The target, a carrier domain-containing protein, has this sequence: MTTALAGTAEFRTLLEEELGLYLEEEDLDRPLDDFPDWDSVLLLRLVTVVERVVGRRIPVADLLEVRTFRQMHQVVTEP

The starting binder is an antibody Fv with a heavy and a light chain: VH: QVQLVQSGAEVKKPGASVKVSCKAFGYTFTNFPIHWVRQAPGQGLEWVGWIRPYNGNTNYAQKFQGRVTMTRDTSISTAYMELSRLRSDDTAVYYCARLVNWKLFFDIWGQGTMVTVSS VL: DIQMTQSPSSVSASVGDRVTIACRASESIIILLNWYQQRPGKAPQLLIYAASLLESGVPSRFSGSGSGTDFTLTINSLQPEDFATYYCQQTNFGLSTFGGGTKLEIK

The site on the target mixes two kinds of chemistry. Acidic D33 and D34 sit in a helix, followed by a loop carrying P36, D37, W38 and D39. Beyond S40 comes a helical, hydrophobic surface that includes V41, L43, L44, V47, V60, A61, L63 and L64.

Residues are numbered sequentially along each chain, not by an antibody scheme. Every structure and outcome here is a computer prediction of binding, and none is a measurement. Each round compares a variant with the parent, the best design so far.

## Round 1: heavy N101P

What does a proline do in CDR-H3, as heavy N101P? The variant underperforms in silico, and the starting design remains the parent. Proline restricts the backbone and removes a hydrogen-bond donor, but neither design is placed reliably on the target, so contacts cannot explain the result.

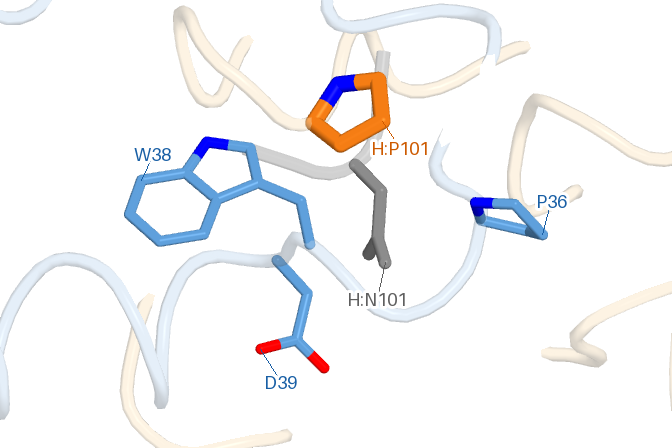
Heavy N101P is shown with the old side chain in gray, the new one in orange, and target P36, W38 and D39 in blue. Dashes in these pictures mark polar contacts in a single prediction; some don't hold up in repeat predictions, and the text doesn't count them.

## Round 2: light I31F

How does an aromatic ring fare in CDR-L1, with light I31F? The predicted effect is positive, and the mutation is carried forward. Where the parent has no dependable pose, the variant has one, with light F31 just grazing target L44. A larger hydrophobic side chain may help the loop settle against this nonpolar surface, though so faint a contact is thin evidence.

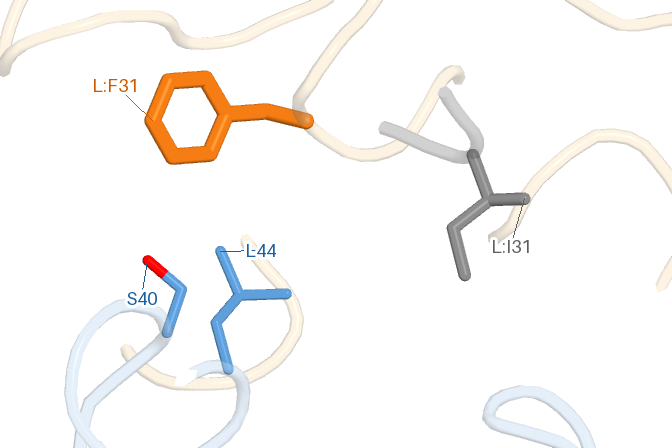
Light I31F appears near target S40 and L44, with the old binder laid onto the new pose.

## Round 3: heavy F32L

Can leucine stand in for phenylalanine in CDR-H1? Heavy F32L is expected to reduce affinity, so the parent stays. Both side chains rest against target D33, and the variant even adds contacts, from light L53 to target A61 and from light F93 to target S40 and V41. These changes do not account for the decline.

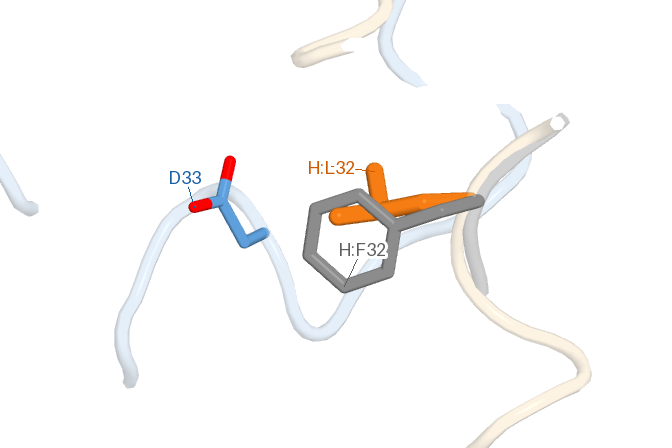
Heavy F32L is shown beside target D33.

## Round 4: heavy L104G

What happens when heavy L104G removes a side chain from CDR-H3? The variant outperforms the parent in silico by a wide margin and replaces it. The leucine lies against target S40, while glycine makes no lasting contact.

The gains appear elsewhere: heavy N101 now hydrogen-bonds to the backbone of target P36 and W38, and heavy R52 forms a salt bridge with target D39. Less bulk or more backbone freedom plausibly lets CDR-H3 fit the target's loop more closely.

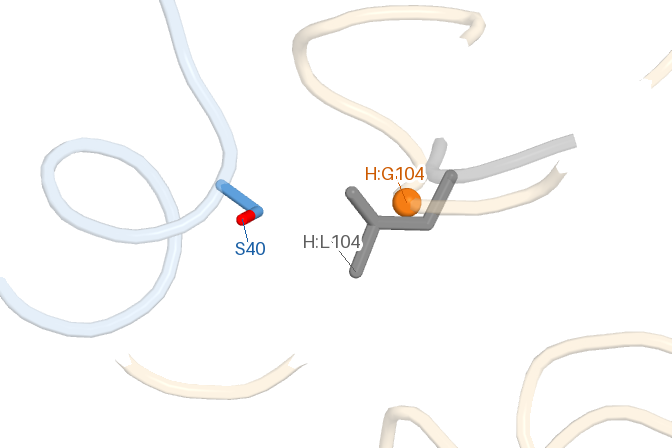
Heavy L104G is drawn with target S40.

## Round 5: heavy W102L

Does one hydrophobic residue serve as well as another in CDR-H3, as in heavy W102L? The predicted effect is strongly negative, and tryptophan stays. In the parent it contacts target L32, W38, D39, L43, L63 and L64, and hydrogen-bonds to target D33. With leucine, the binder has no reliable placement, which suggests that the broad indole ring anchors the interface.

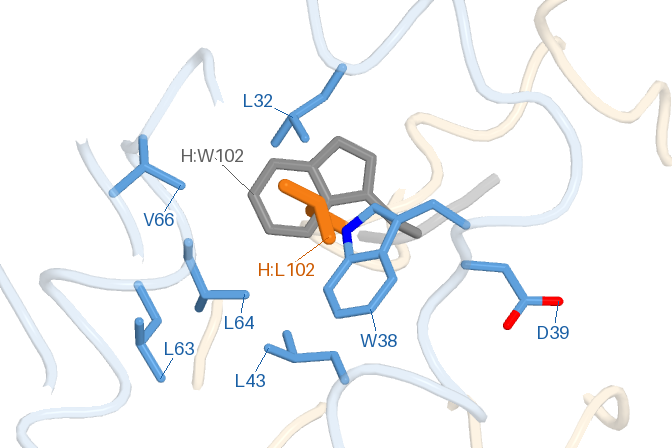
Heavy W102L is shown among target L32, W38, D39, L43, L63, L64 and V66.

## Round 6: heavy F32N

Would a small polar side chain suit the CDR-H1 position next to target D33? Heavy F32N underperforms badly in silico and is set aside. Phenylalanine leans on that aspartate, whereas asparagine keeps no steady hold on the target. Heavy W102 also trades its hydrogen bond to target D33 for simple packing and loses target L43 and L64, so the phenyl ring may help seat the tryptophan.

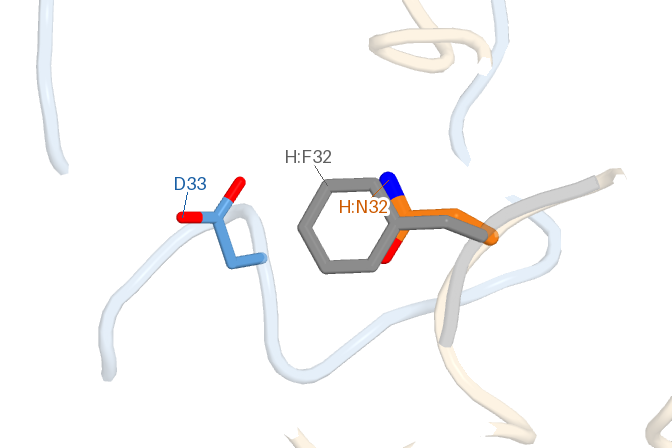
Heavy F32N appears next to target D33.

## Round 7: heavy W102F

What if heavy position 102 stays aromatic, with a single ring? Heavy W102F is expected to reduce affinity sharply, leaving the parent in place. Phenylalanine keeps target L32, W38 and D39, but loses target L43, L63 and L64 and the hydrogen bond to target D33. The smaller ring seems unable to span both the target's loop and those helical leucines.

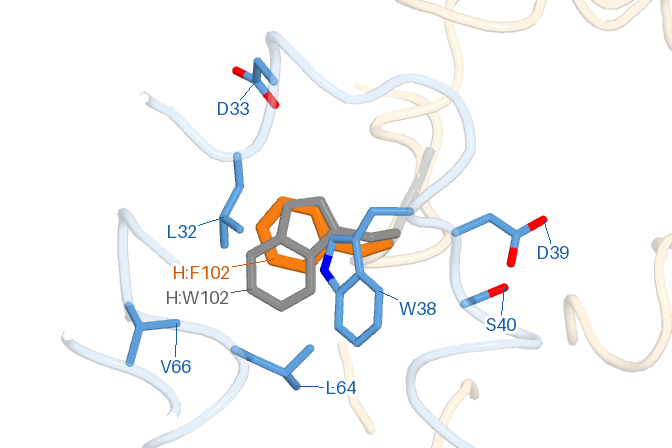
Heavy W102F is drawn with target L32, D33, W38, D39, S40, L64 and V66.

## Round 8: heavy N101S

Is serine interchangeable with asparagine in CDR-H3? Heavy N101S has a negative predicted effect and is not kept. Serine preserves the packing against target D39 and the backbone-to-backbone hydrogen bond with target S40. It loses the bonds to the backbone of target P36 and W38, probably because its hydroxyl lacks the amide's reach. Heavy W102 also lets go of target L43, and light L32 of target L44.

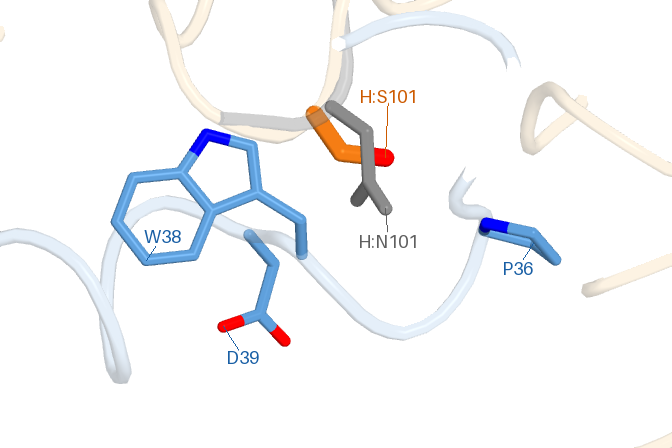
Heavy N101S is shown with target P36, W38 and D39.

## Round 9: light I30L

Does moving a side-chain branch matter in CDR-L1, as in light I30L? The predicted effect is about neutral, and the parent stands. Either isomer sits against target L44. Elsewhere, heavy N31 gains a hydrogen bond to target D34 while heavy W102 loses its bond to target D33. These changes may offset each other or may simply matter little.

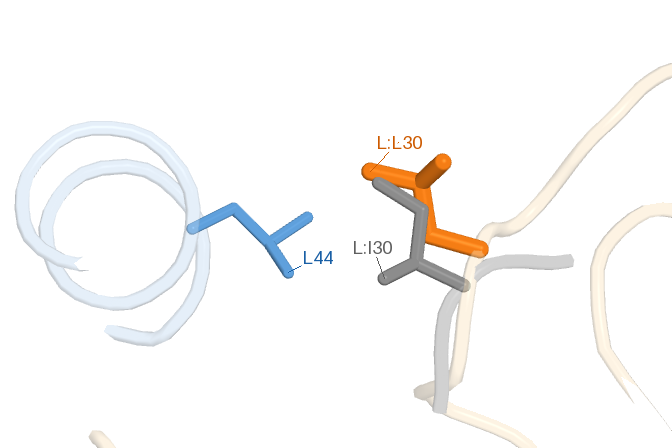
Light I30L appears beside target L44.

## Round 10: heavy F32K

What about a positive charge facing target D33, through heavy F32K? This variant underperforms in silico, so phenylalanine remains. Lysine replaces the ring's packing with a salt bridge to the aspartate. However, heavy W102 loses its hydrogen bond to target D33 and its contact with target L43, and light L32 parts from target L44. Charged groups pay a price for shedding water, and this pair apparently does not make up for what is lost.

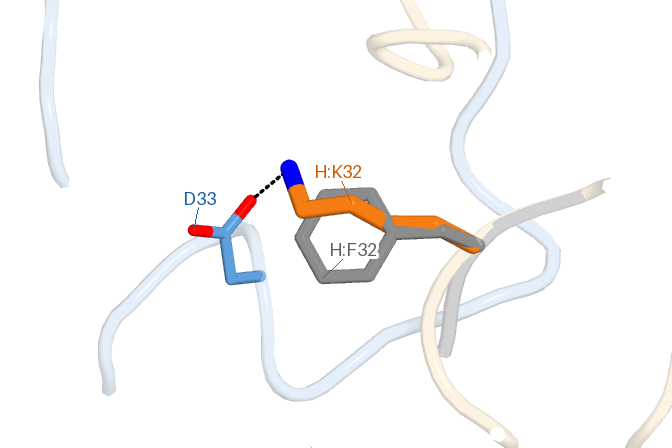
Heavy F32K is drawn with target D33.

## Round 11: heavy N31L and light I30G

How do heavy N31L in CDR-H1 and light I30G in CDR-L1 fare together? The pair is expected to enhance affinity, and both mutations enter the parent.

Heavy N31 rests on target D33 and hydrogen-bonds to its backbone, whereas leucine only brushes target D33 and D34. Light I30 packs against target L44, which glycine hardly reaches. The salt bridge from heavy R52 to target D39 disappears too. These thinner contacts do not explain the gain, and neither mutation can be credited alone.

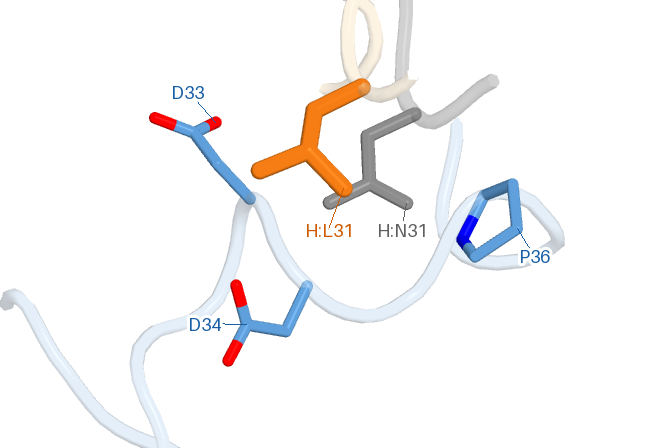
Heavy N31L is shown near target D33, D34 and P36.

## Round 12: heavy W102S

How does this parent respond to a small hydroxyl side chain in CDR-H3, with heavy W102S? The predicted effect is large and negative, and the mutation is dropped. Tryptophan nestles against target L32, W38, D39, L43 and L64, while serine merely skims the area.

Heavy N101 and K103 lose their hydrogen bonds to the backbone of target W38 and L64, respectively, and light F31 loses target L43. New contacts from heavy L31 to target D34 and light L32 to target V41 appear to be poor compensation.

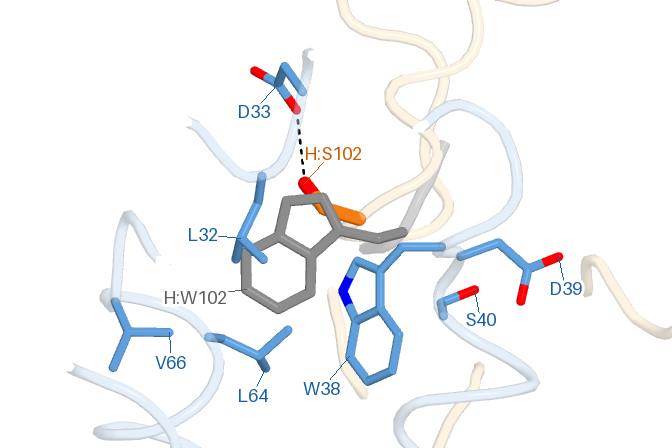
Heavy W102S appears among target L32, D33, W38, D39, S40, L64 and V66.

## Round 13: heavy Y54L

What comes of exchanging a ring for a branched chain in CDR-H2? Heavy Y54L roughly matches the parent in silico, and tyrosine is retained. Tyrosine lies against target P36, which leucine only grazes. Aromatic rings often pair well with proline, but this contact seems to contribute little.

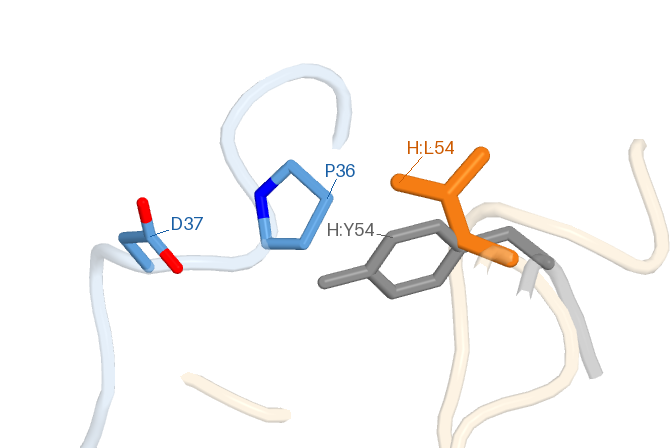
Heavy Y54L is drawn beside target P36 and D37.

## Round 14: heavy K103N

Can a shorter, neutral hydrogen-bond donor take the place of lysine in CDR-H3? Heavy K103N is expected to reduce affinity greatly, and the parent is unchanged. Lysine both packs against target L64 and hydrogen-bonds to its backbone, while the asparagine variant cannot be placed with confidence. Lysine's length probably allows both interactions, although its charge may also matter on this acidic target.

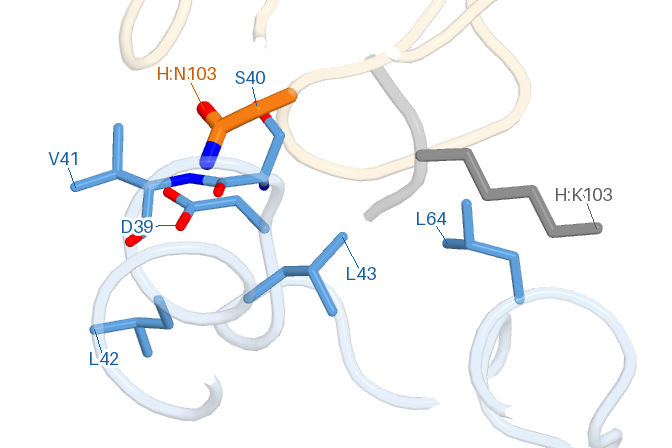
Heavy K103N is laid onto the earlier design's pose, with target D39, S40, V41, L42, L43 and L64.

## Round 15: heavy W102Y and light F31I

What follows from combining heavy W102Y in CDR-H3 with light F31I in CDR-L1? The variant underperforms by a wide margin in silico, and neither mutation is kept. Tyrosine holds target L32, W38 and D39 but misses the tryptophan's contacts with target L43 and L64. Light F31 covers target L43, L44, V47 and V60, of which isoleucine retains only V60.

Light L32 also loses target S40, and light Y49 loses target L64. On the acidic side, heavy L31, R52 and Y54 gain contacts with target D34, D39 and D37, respectively. Lost hydrophobic coverage likely outweighs these gains, but the two mutations' shares cannot be separated.

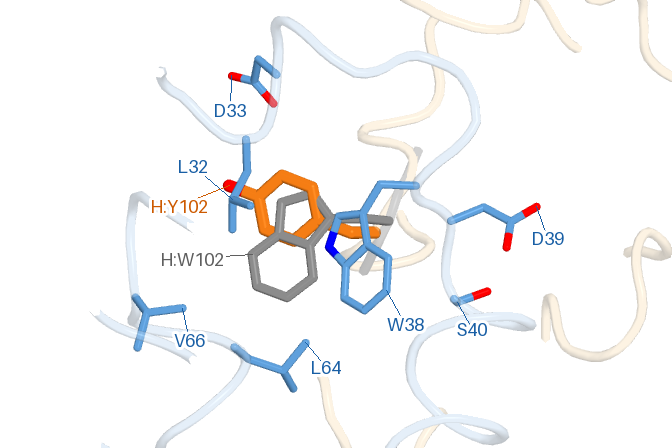
Heavy W102Y is shown with target L32, D33, W38, D39, S40, L64 and V66.

## The overall best design

The top-ranked variant is the parent from round 11, carrying heavy N31L and L104G with light I30G and I31F. It far outperforms the starting design in silico, and its interface is predicted with confidence.

Its sequence is: VH: QVQLVQSGAEVKKPGASVKVSCKAFGYTFTLFPIHWVRQAPGQGLEWVGWIRPYNGNTNYAQKFQGRVTMTRDTSISTAYMELSRLRSDDTAVYYCARLVNWKGFFDIWGQGTMVTVSS VL: DIQMTQSPSSVSASVGDRVTIACRASESIGFLLNWYQQRPGKAPQLLIYAASLLESGVPSRFSGSGSGTDFTLTINSLQPEDFATYYCQQTNFGLSTFGGGTKLEIK

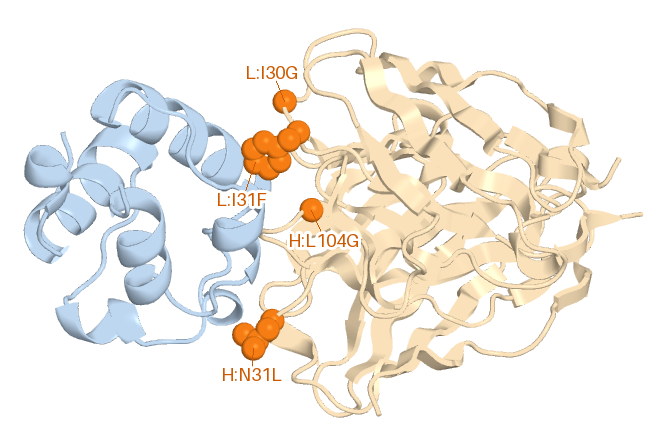
The whole complex shows the target in pale blue and the binder in pale orange, with side chains that differ from the start as orange spheres.

## What does this target want?

The predictions favor an interface built on CDR-H3. Heavy 102 calls for tryptophan, spanning the target's loop and helical leucines. Beside it, asparagine at heavy 101 and lysine at heavy 103 hydrogen-bond to the target's backbone, and glycine is much preferred to leucine at heavy 104.

Phenylalanine is favored both at light 31, over the hydrophobic helices, and at heavy 32, against target D33. Light L32, Y49, L53 and F93 add modelled packing but are not themselves varied. Heavy 54 and light 30 appear more tolerant, and leucine at heavy 31 with glycine at light 30 is supported only as a pair.

The predictions argue against shrinking heavy W102, shortening heavy N101 or K103, putting proline at heavy 101, or giving up the ring at heavy 32, even for a salt bridge. Acidic as the site is, they favor hydrophobic fit and hydrogen bonds to its backbone over added charge pairs.